The target, a thioesterase domain-containing protein from Caenispirillum salinarum: MSRRGDDPAALAETLRLLHGMGFHRWAGMTAPERAADGSVSVTIKAEGEAVMPFGGLHGGVLTGLYEFPALAALLPELAPDEWAVTADVHARNIGAVRTGDTVTITGRLVKRGRGIAFVEAEARVSDRLVGRASITKAIVPSPDVLKPG
The starting binder, a minibinder of 93 residues: SILAAAEAFLAEAEQPEPVLDEVFLELKTSAWDYFEDNSEDDSPLEMEYVDRAGRAVLAAIIVRAKGGKGATEEEMQELRDAVQDLREFVENN

A model of the two together, with the target as the first chain:
């Protein structure tokens, strides 16, 4: 059965479009990088409007930033006629993210079935874990605009 | 087990004044822990288990989001069906 990962050019174009959305540009999110194990990483710098008045990255901003690398880790395993929508996010803030920190956010597919995918993401400042999220994705028919080709 | 947690969620969801957060967290944690520990198992039987556990988790997400009482009869019936299907699978395998 074909998977989006079987067409690297189409996969890359889909990721480029998703990465380019306004929230990701606002956050200064770097282009996604895929590791050999399939996980996907991006970085942001804790600065500007994402920082609370007394310093530190807004926790809700971090929660929203898990979504893209988590979806990016899942995408190669979806069929061309499949998409994934978030059913819930369980995020935990573990350590402080201070103004000026570079945060690496890495998404990983835990397991997929026919109608569900279990994905997670973590956030690190250097090698210090500062947050994690468990994200439940419902696998749904892809809208035509999100189908490759 | 995922089944025990799913059954506990359903039992609580059917109460007149359900309190769902703790039973939901147990269900979600049980599923994540199991599938992370068994992430390399792609056997047909394991994939059937993933599908059934996933159905129960998705149904529980909807019912919990609506506080139990806010769930429609169709949503509650889907939860019952998902839990029963999971039970039958576990008992036969």
């Amino acid at each position: 059965m074909s998977r989006r990962g079987d067409d690297p050019a189409a996969l890359a174009e889909t990721l480029r479009l998703l990465h380019g959305m306004g929230f990701h540009r606002w956050a200064g999110m770097t282009a996604p990088e895929r590791a050999a194990d399939g996980s996907v990483s991006v970085t942001i710098k804790a600065e500007g409007e994402a920082v609370m008045p007394f310093g530190g990255l807004h926790g809700g901003v971090l929660t929203g930033l898990y979504e893209f690398p988590a979806l990016a880790a899942l995408l190669p395993e979806l069929a061309p006629d499949e998409w994934a929508v978030t059913a819930d996010v369980h995020a935990r803030n573990i350590g402080a993210v201070r103004t000026g920190d570079t945060v690496t956010i890495t998404g990983r597919l835990v397991k997929r079935g026919r109608g569900i995918a279990f994905v997670e993401a973590e956030a690190r400042v250097s090698d210090r874990l500062v947050g994690r999220a468990s994200i439940t994705k419902a696998i749904v028919p892809s809208p035509d605009v999100l189908k490759p080709g | 087990s995922i089944l025990a947690a799913a059954e506990a969620f359903l039992a609580e969801a059917e109460q007149p004044e359900p309190v769902l957060d703790e039973v939901f967290l147990e269900l979600k944690t049980s599923a994540w822990d199991y599938f992370e520990d068994n992430s390399e198992d792609d056997s047909p039987l394991e994939m059937e288990y993933v599908d059934r556990a996933g159905r129960a988790v998705l149904a529980a997400i909807i019912v919990r989001a609506k506080g139990g009482k806010g769930a429609t009869e169709e949503e509650m019936q889907e939860l019952r069906d998902a839990v029963q299907d999971l039970r039958e699978f576990v008992e036969n395998n």

The site on the target is built mostly from strands, with one short loop, G113 to G115, at its edge. Its chemistry is mixed. I116, F118, I135 and A138 offer greasy surface. R108, K111, R112 and R114 carry positive charge, while D88 and E120 carry negative charge. S134 and T136 add small polar groups.

The starting binder meets this site mainly with its second and third helices and the loop between them. On helix 2, W32 lies across F118, S134, I135 and T136 of the target, A31 and F35 touch F118, K28 pairs with the target's D88, and E36 pairs with R108. In the loop, the backbones of S39 and D41 hydrogen-bond to K111. On helix 3, V57 and L58 sit against I116, I61 reaches A87, D88 and T136, and D51 forms a salt bridge with R114.

Every statement here about structure or binding comes from computation, with binding judged from a predicted interface; nothing has been measured. Each variant below is compared with the best design so far, called the parent.

The first variant carries W32→F on helix 2, M47→Q on helix 3 and E88→D on helix 4; against the target, the prediction is a large improvement on the parent. W32 covers F118, S134, I135 and T136. F32 gives up T136 but also reaches V110, V119 and E120. Position 47 only grazes the target's loop before and after, and position 88 of the binder has no steady contact with either side chain. Elsewhere, F24 now touches the target's D88, R64 pairs with it, and V50 gains G113, while D42 loses its salt bridge with K111. The smaller phenylalanine ring may settle more easily among these strand residues, but the three substitutions arrive together, so none can claim the gain. This variant becomes the parent.

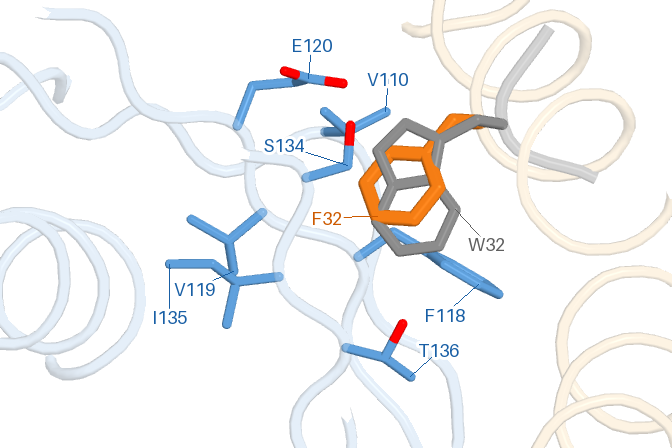
W32→F beside target residues V110, F118, V119, E120, S134, I135 and T136, with the old side chain in gray, the new one in orange and the target in blue. These views use one predicted model apiece and draw its polar contacts as dashes; the description keeps to bonds found in a majority of the models.

Once F32→S is introduced on helix 2, the predicted interaction between binder and target weakens. F32 rests on V110, F118, V119, E120, S134 and I135. S32 is too small to cover that ground and keeps only a hydrogen bond to E120. K28 picks up a hydrogen bond to T136, but the backbone bond from S39 to K111 disappears. The likely reason is the lost greasy surface, which one polar contact does not seem to repay. The parent stays as it was.

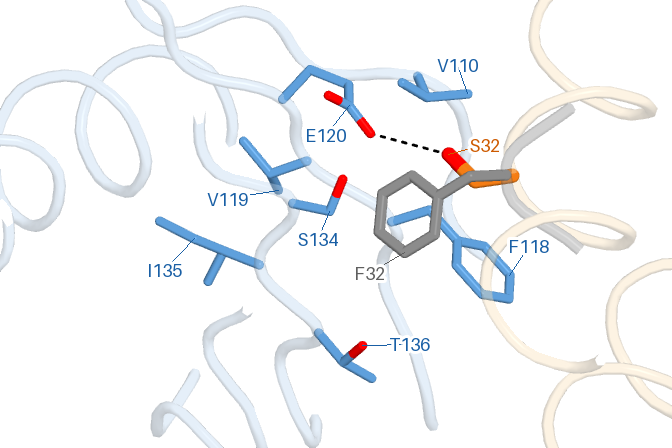
F32→S beside target residues V110, F118, V119, E120, S134, I135 and T136.

With F32→Y, at the same position, the binder appears in the model to bind the target about as tightly as the parent does. Y32 keeps an aromatic ring against V110, F118, V119 and S134. Its added hydroxyl brings hydrogen bonds to T136 and to the backbones of V119 and I135. K28 also gains hydrogen bonds to S134 and T136, while V50 lets go of G113 and E36 comes close to E120, which has the same charge. Probably the ring does most of the work here, and the new polar contacts are roughly offset by what is lost. The parent is kept.

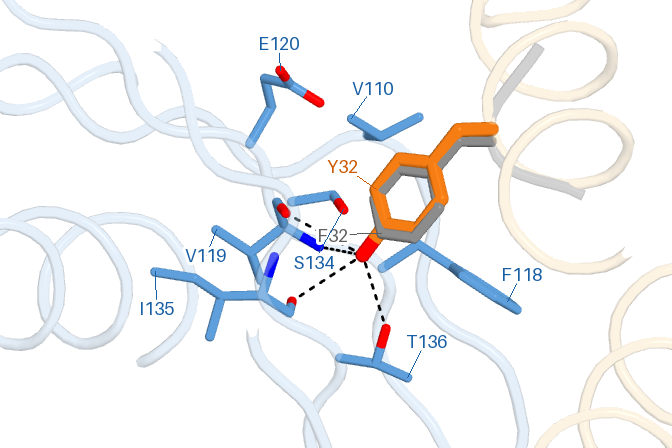
F32→Y beside target residues V110, F118, V119, E120, S134, I135 and T136.

The binder bearing A31→F, one position earlier on helix 2, is predicted to stick to the target far worse than the parent. A31 is a small side chain resting on F118, and F31 rests on F118 too. The one listed loss is the backbone hydrogen bond from S39 to K111, which seems too little to account for so large a drop. A plausible inference is size: phenylalanine is much bulkier than alanine, and there may be no room for it without disturbing the fit. The parent stays.

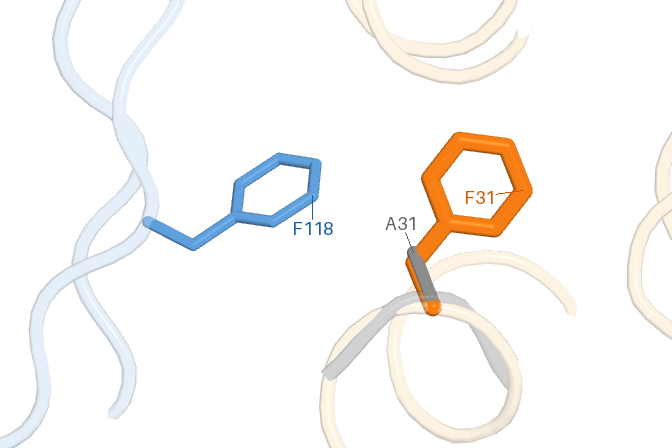
A31→F beside target residue F118.

Next is L58→V on helix 3, and against the target the prediction is a large regression from the parent. L58 lies on I116 and A138, both greasy. V58 is shorter and still meets I116 but no longer A138. S39 again loses its backbone bond to K111, and E36 drifts close to the like-charged E120. The shorter side chain probably leaves part of the greasy surface uncovered. The parent does not change.

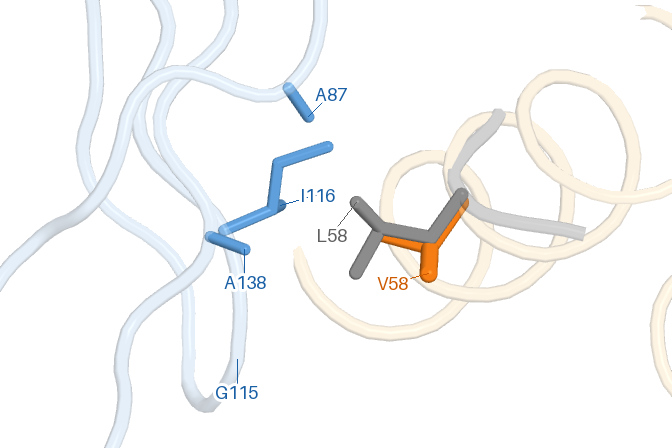
L58→V beside target residues A87, G115, I116 and A138.

Once I61→N is introduced on helix 3, the predicted interaction persists, about as strong as before. I61 touches A87, D88 and T136 of the target. N61 drops that packing, and its side chain hydrogen-bonds to the backbone of A87 instead. F24 also loses its contact with D88. The surroundings here are partly polar, so a polar side chain may find enough to replace what the greasy one gave. With no gain predicted, the parent is retained.

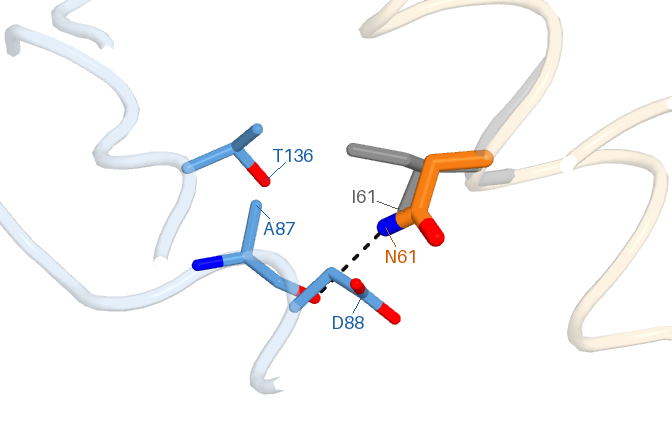
I61→N beside target residues A87, D88 and T136.

With L58→A, back at position 58, the binder appears in the model to bind the target less tightly than the parent. As with valine, A58 keeps I116 and loses A138. The backbone bond from S39 to K111 goes, V50 leaves G113 and I61 leaves D88, though F32 now reaches T136. Lost greasy surface is again the likely cause. Yet alanine is smaller than valine and the predicted drop is less severe, an order that the contacts do not explain. The parent remains.

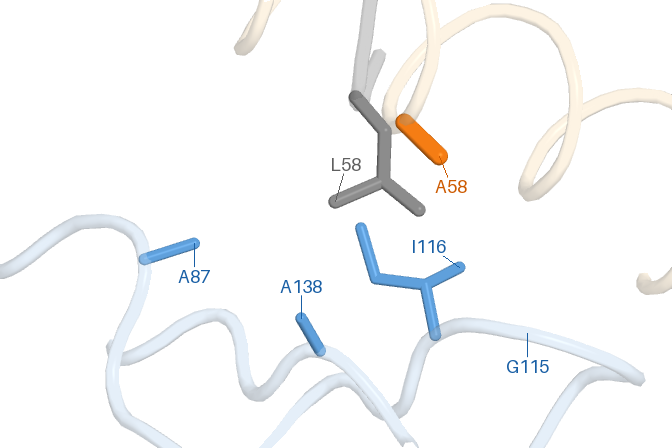
L58→A beside target residues A87, G115, I116 and A138.

The binder bearing V50→D, on helix 3, is predicted to stick to the target far worse than the parent. V50 rests against K111, R112 and G113. D50 swaps all of that for a salt bridge with K111, and the binder's E46 forms another with the same lysine. Meanwhile F32 loses V119 and S39 loses its backbone bond to K111. On paper a negative charge suits this positive patch, so the result suggests that the uncharged contact of valine matters more here than an added charge pair. The parent is unchanged.

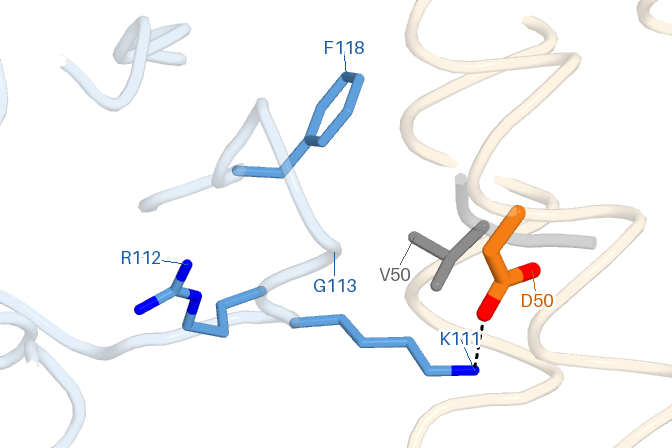
V50→D beside target residues K111, R112, G113 and F118.

The next variant combines F32→L on helix 2 with E46→R and L58→E on helix 3, and the prediction is a large regression from the parent. In the parent, F32 covers the patch from V110 to I135, E46 only brushes K111, and L58 sits on I116 and A138. The variant is not placed on the target with any confidence, so its new contacts cannot be read. A charged glutamate facing the greasy I116 and A138 is one likely problem, but three substitutions are mixed and none can be singled out. The parent stays in place.

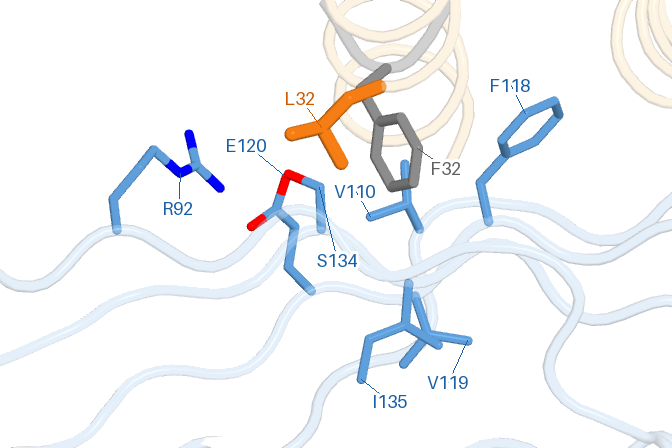
F32→L, laid onto the earlier design's pose, beside target residues R92, V110, F118, V119, E120, S134 and I135.

Once L25→I is introduced on helix 2, the predicted interaction is essentially unaltered. L25 touches H90 at the rim of the site, and I25 has no steady contact with the target. The salt bridge between R64 and the target's D88 is lost as well. The two side chains are equally greasy and alike in size, and the position appears to contribute little. The parent is not replaced.

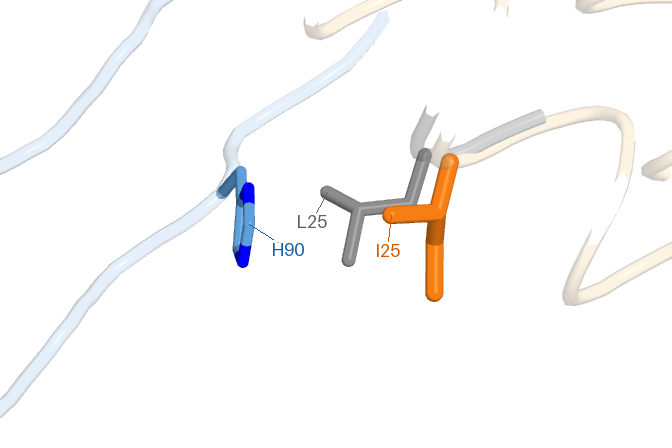
L25→I beside target residue H90.

With K28→M, also on helix 2, the binder appears in the model to bind the target more tightly than the parent. K28 leans on D88, H90 and S134, forms a salt bridge with D88 and hydrogen-bonds to the backbone of S134. M28 gives all this up and only skims D88 and T136, while R64 loses its own salt bridge with D88. The contacts do not explain the gain; if anything, they point the other way. One possibility is that an uncharged side chain has less to lose when water is pushed out of the interface. This variant becomes the new parent, so M28 is carried forward.

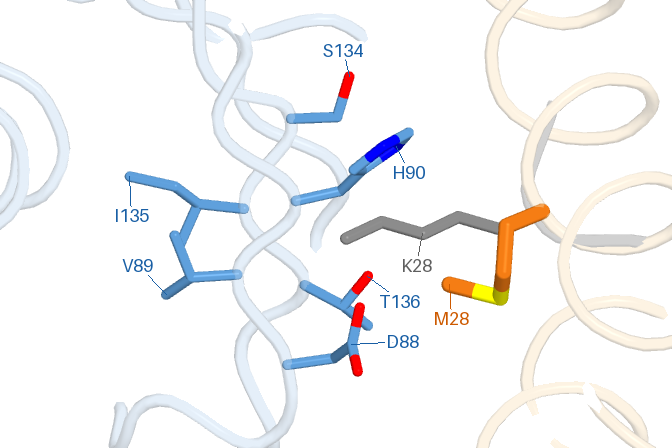
K28→M beside target residues D88, V89, H90, S134, I135 and T136.

The binder bearing V57→K, on helix 3, is predicted to stick to the target far worse than the parent. V57 nestles against I116 and F118, both greasy. With K57 the model finds no placement it can stand behind, so there are no new contacts to compare. The likely reason is the charge, which gains nothing from such neighbors. The parent stays.

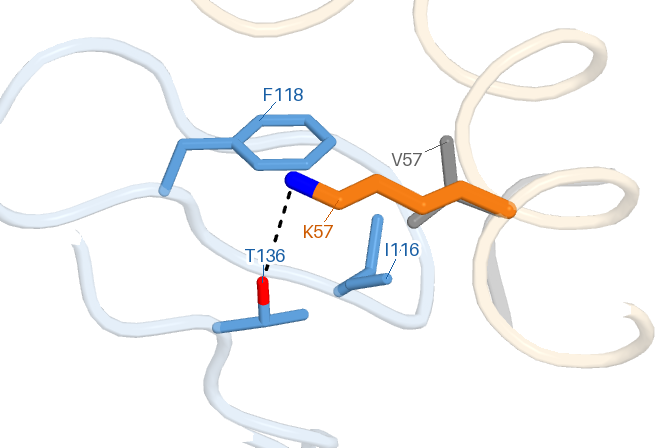
V57→K beside target residues I116, F118 and T136.

D51→E, on helix 3, keeps the charge and lengthens the side chain; against the target, the prediction is a regression from the parent. D51 forms a salt bridge with R114 and hydrogen-bonds to that residue's backbone. E51 keeps both and touches G113 as well. In exchange V50 loses G113, and E36 ends up near the like-charged E120. Since the main contacts survive, the extra length perhaps costs some of the fit around them. The parent holds.

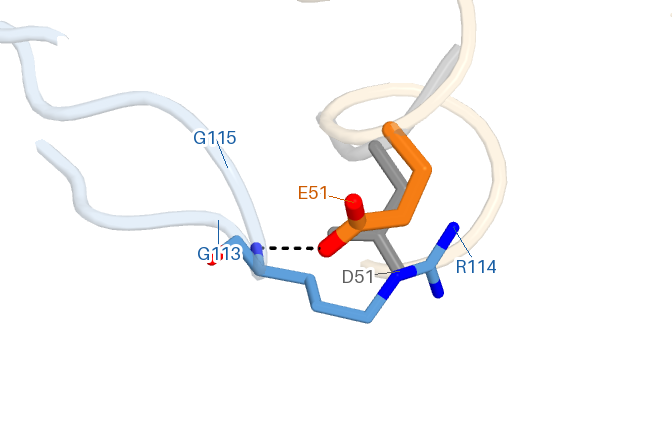
D51→E beside target residues G113, R114 and G115.

The next variant joins I2→V and E14→Q on helix 1 with M28→N on helix 2, and the predicted interaction weakens. Positions 2 and 14 have no steady contact with the target before or after, and position 28 only skims D88 and T136 in both cases. The losses lie elsewhere: A31 leaves F118, F32 leaves I135 and V50 leaves G113, while R64 regains its salt bridge with the target's D88. Asparagine is shorter and more polar than methionine, which may matter, but the three substitutions cannot be separated. The parent is kept.

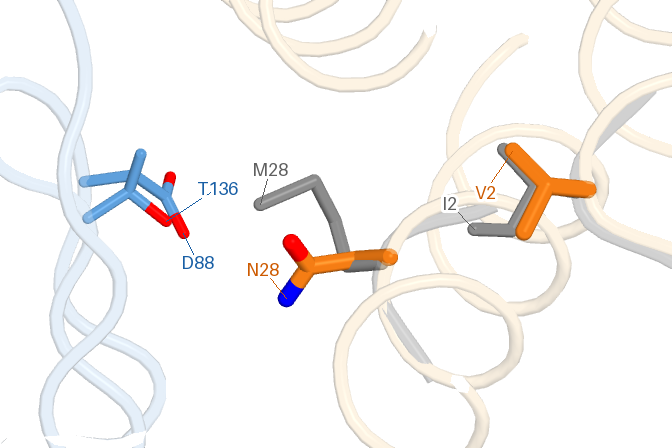
M28→N and I2→V, with target residues D88 and T136.

With N38→M, near the end of helix 2, the binder appears in the model to bind the target far less tightly than the parent. The backbone of residue 38 hydrogen-bonds to K111 in both designs, so that link does not depend on the side chain. What disappears is the contact of A31 with F118 and that of V50 with G113. These losses are modest beside the size of the drop, and the contacts leave most of it unexplained. The parent remains.

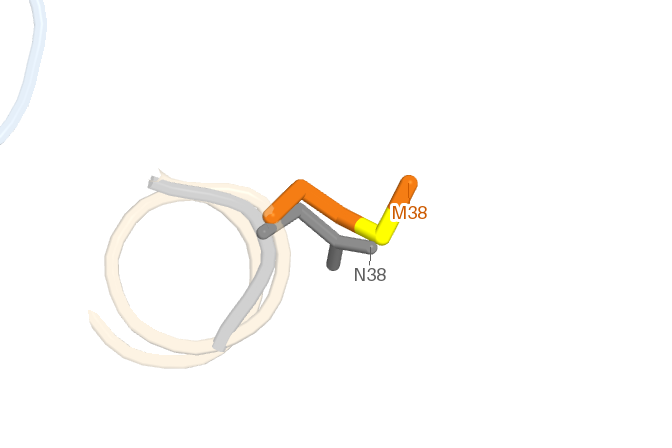
N38→M, where no target residue is close enough to be drawn.

The binder bearing F32→Y on helix 2 together with V57→I and I61→V on helix 3 is predicted to stick to the target far worse than the parent. Y32 rests on D88, H90, F118, S134 and I135 and hydrogen-bonds to D88 and T136. I57 keeps I116 and F118, but V61 keeps only A87, losing D88 and T136. F24 and A31 also lose their contacts, and E36 trades its salt bridge with R108 for one with R132. The shorter V61 may account for part of the loss. F32→Y alone was close to neutral in the earlier parent, but nothing here isolates the cause. The parent does not change.

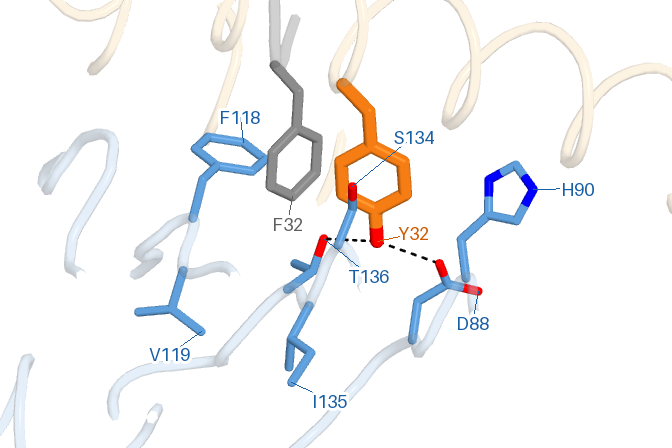
F32→Y beside target residues D88, H90, F118, V119, S134, I135 and T136.

V57→Q, on helix 3, puts an uncharged polar side chain in place of valine; against the target, the prediction is a large regression from the parent. V57 touches both I116 and F118, and Q57 keeps only F118. E36 also comes near the like-charged E120. Glutamine carries no charge, so polarity alone is probably enough to spoil this greasy spot. The parent stands.

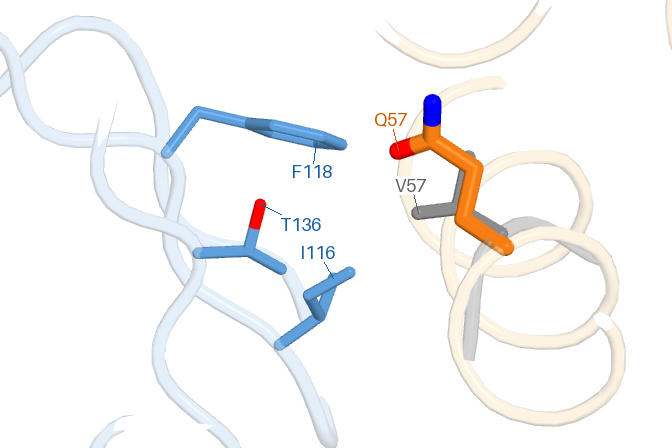
V57→Q beside target residues I116, F118 and T136.

Once L25→I and E36→Q on helix 2 and V50→L on helix 3 are introduced together, the predicted interaction weakens greatly. In the parent, L25 only brushes H90, E36 forms a salt bridge with R108, and V50 lies against K111, R112 and G113. The variant has no trustworthy placement, so its own contacts are unknown. Glutamine lacks the negative charge that pairs with R108, a plausible part of the loss, although the bulkier leucine arrives with it and blame cannot be assigned. The parent is again retained.

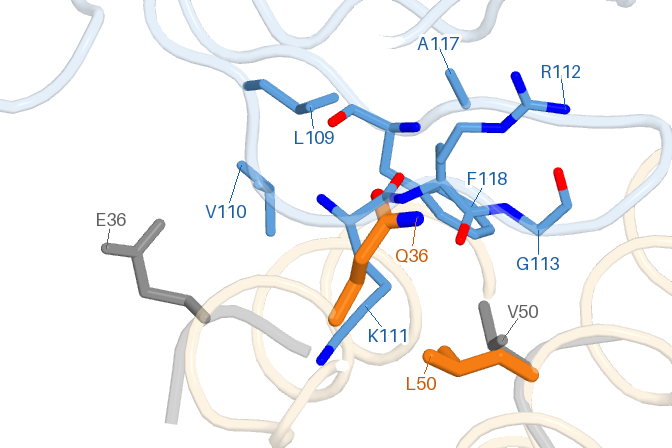
V50→L and E36→Q, laid onto the earlier design's pose, beside target residues L109, V110, K111, R112, G113, A117 and F118.

The overall best is therefore the parent carrying K28→M, W32→F, M47→Q and E88→D, predicted to bind far better than the starting binder: SILAAAEAFLAEAEQPEPVLDEVFLELMTSAFDYFEDNSEDDSPLEQEYVDRAGRAVLAAIIVRAKGGKGATEEEMQELRDAVQDLRDFVENN

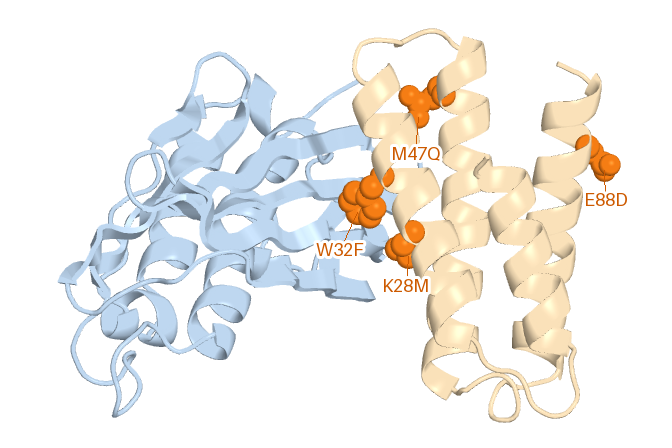
The whole final complex, with the target in pale blue, the binder in pale orange and the side chains that differ from the start as orange spheres.

What this target wants, as far as the predictions show, is a greasy core with well-placed charges around it. Helix 3 supplies much of that core. Position 57 favors valine against I116 and F118, and both lysine and glutamine are predicted to cost a great deal. Position 58 favors leucine, long enough to reach A138 as well as I116; valine and alanine both fall short. Position 50 favors valine beside K111, R112 and G113, where aspartate fares badly despite its new salt bridge. Leucine there is untested on its own.

On helix 2, position 32 calls for a broad aromatic side chain. Phenylalanine and tyrosine come out about equal when swapped alone, and serine is worse. Position 31 wants to stay small against F118. Position 28 does better with methionine than with lysine, a reminder that a visible salt bridge is no guarantee of a better prediction. Asparagine at 38 is best left alone, though the reason is unclear.

Charge helps where it already has a partner. D51 matches R114, and the longer glutamate does slightly different work at a predicted cost. E36 faces R108 and looks worth keeping, but its replacement was tried only alongside other substitutions. The edges are more forgiving: isoleucine at 25 and asparagine at 61 each leave the prediction about where it was. The predictions therefore favor keeping the greasy core intact, avoiding polar or charged side chains at 57 and bulk at 31, and trying further changes at the rim first.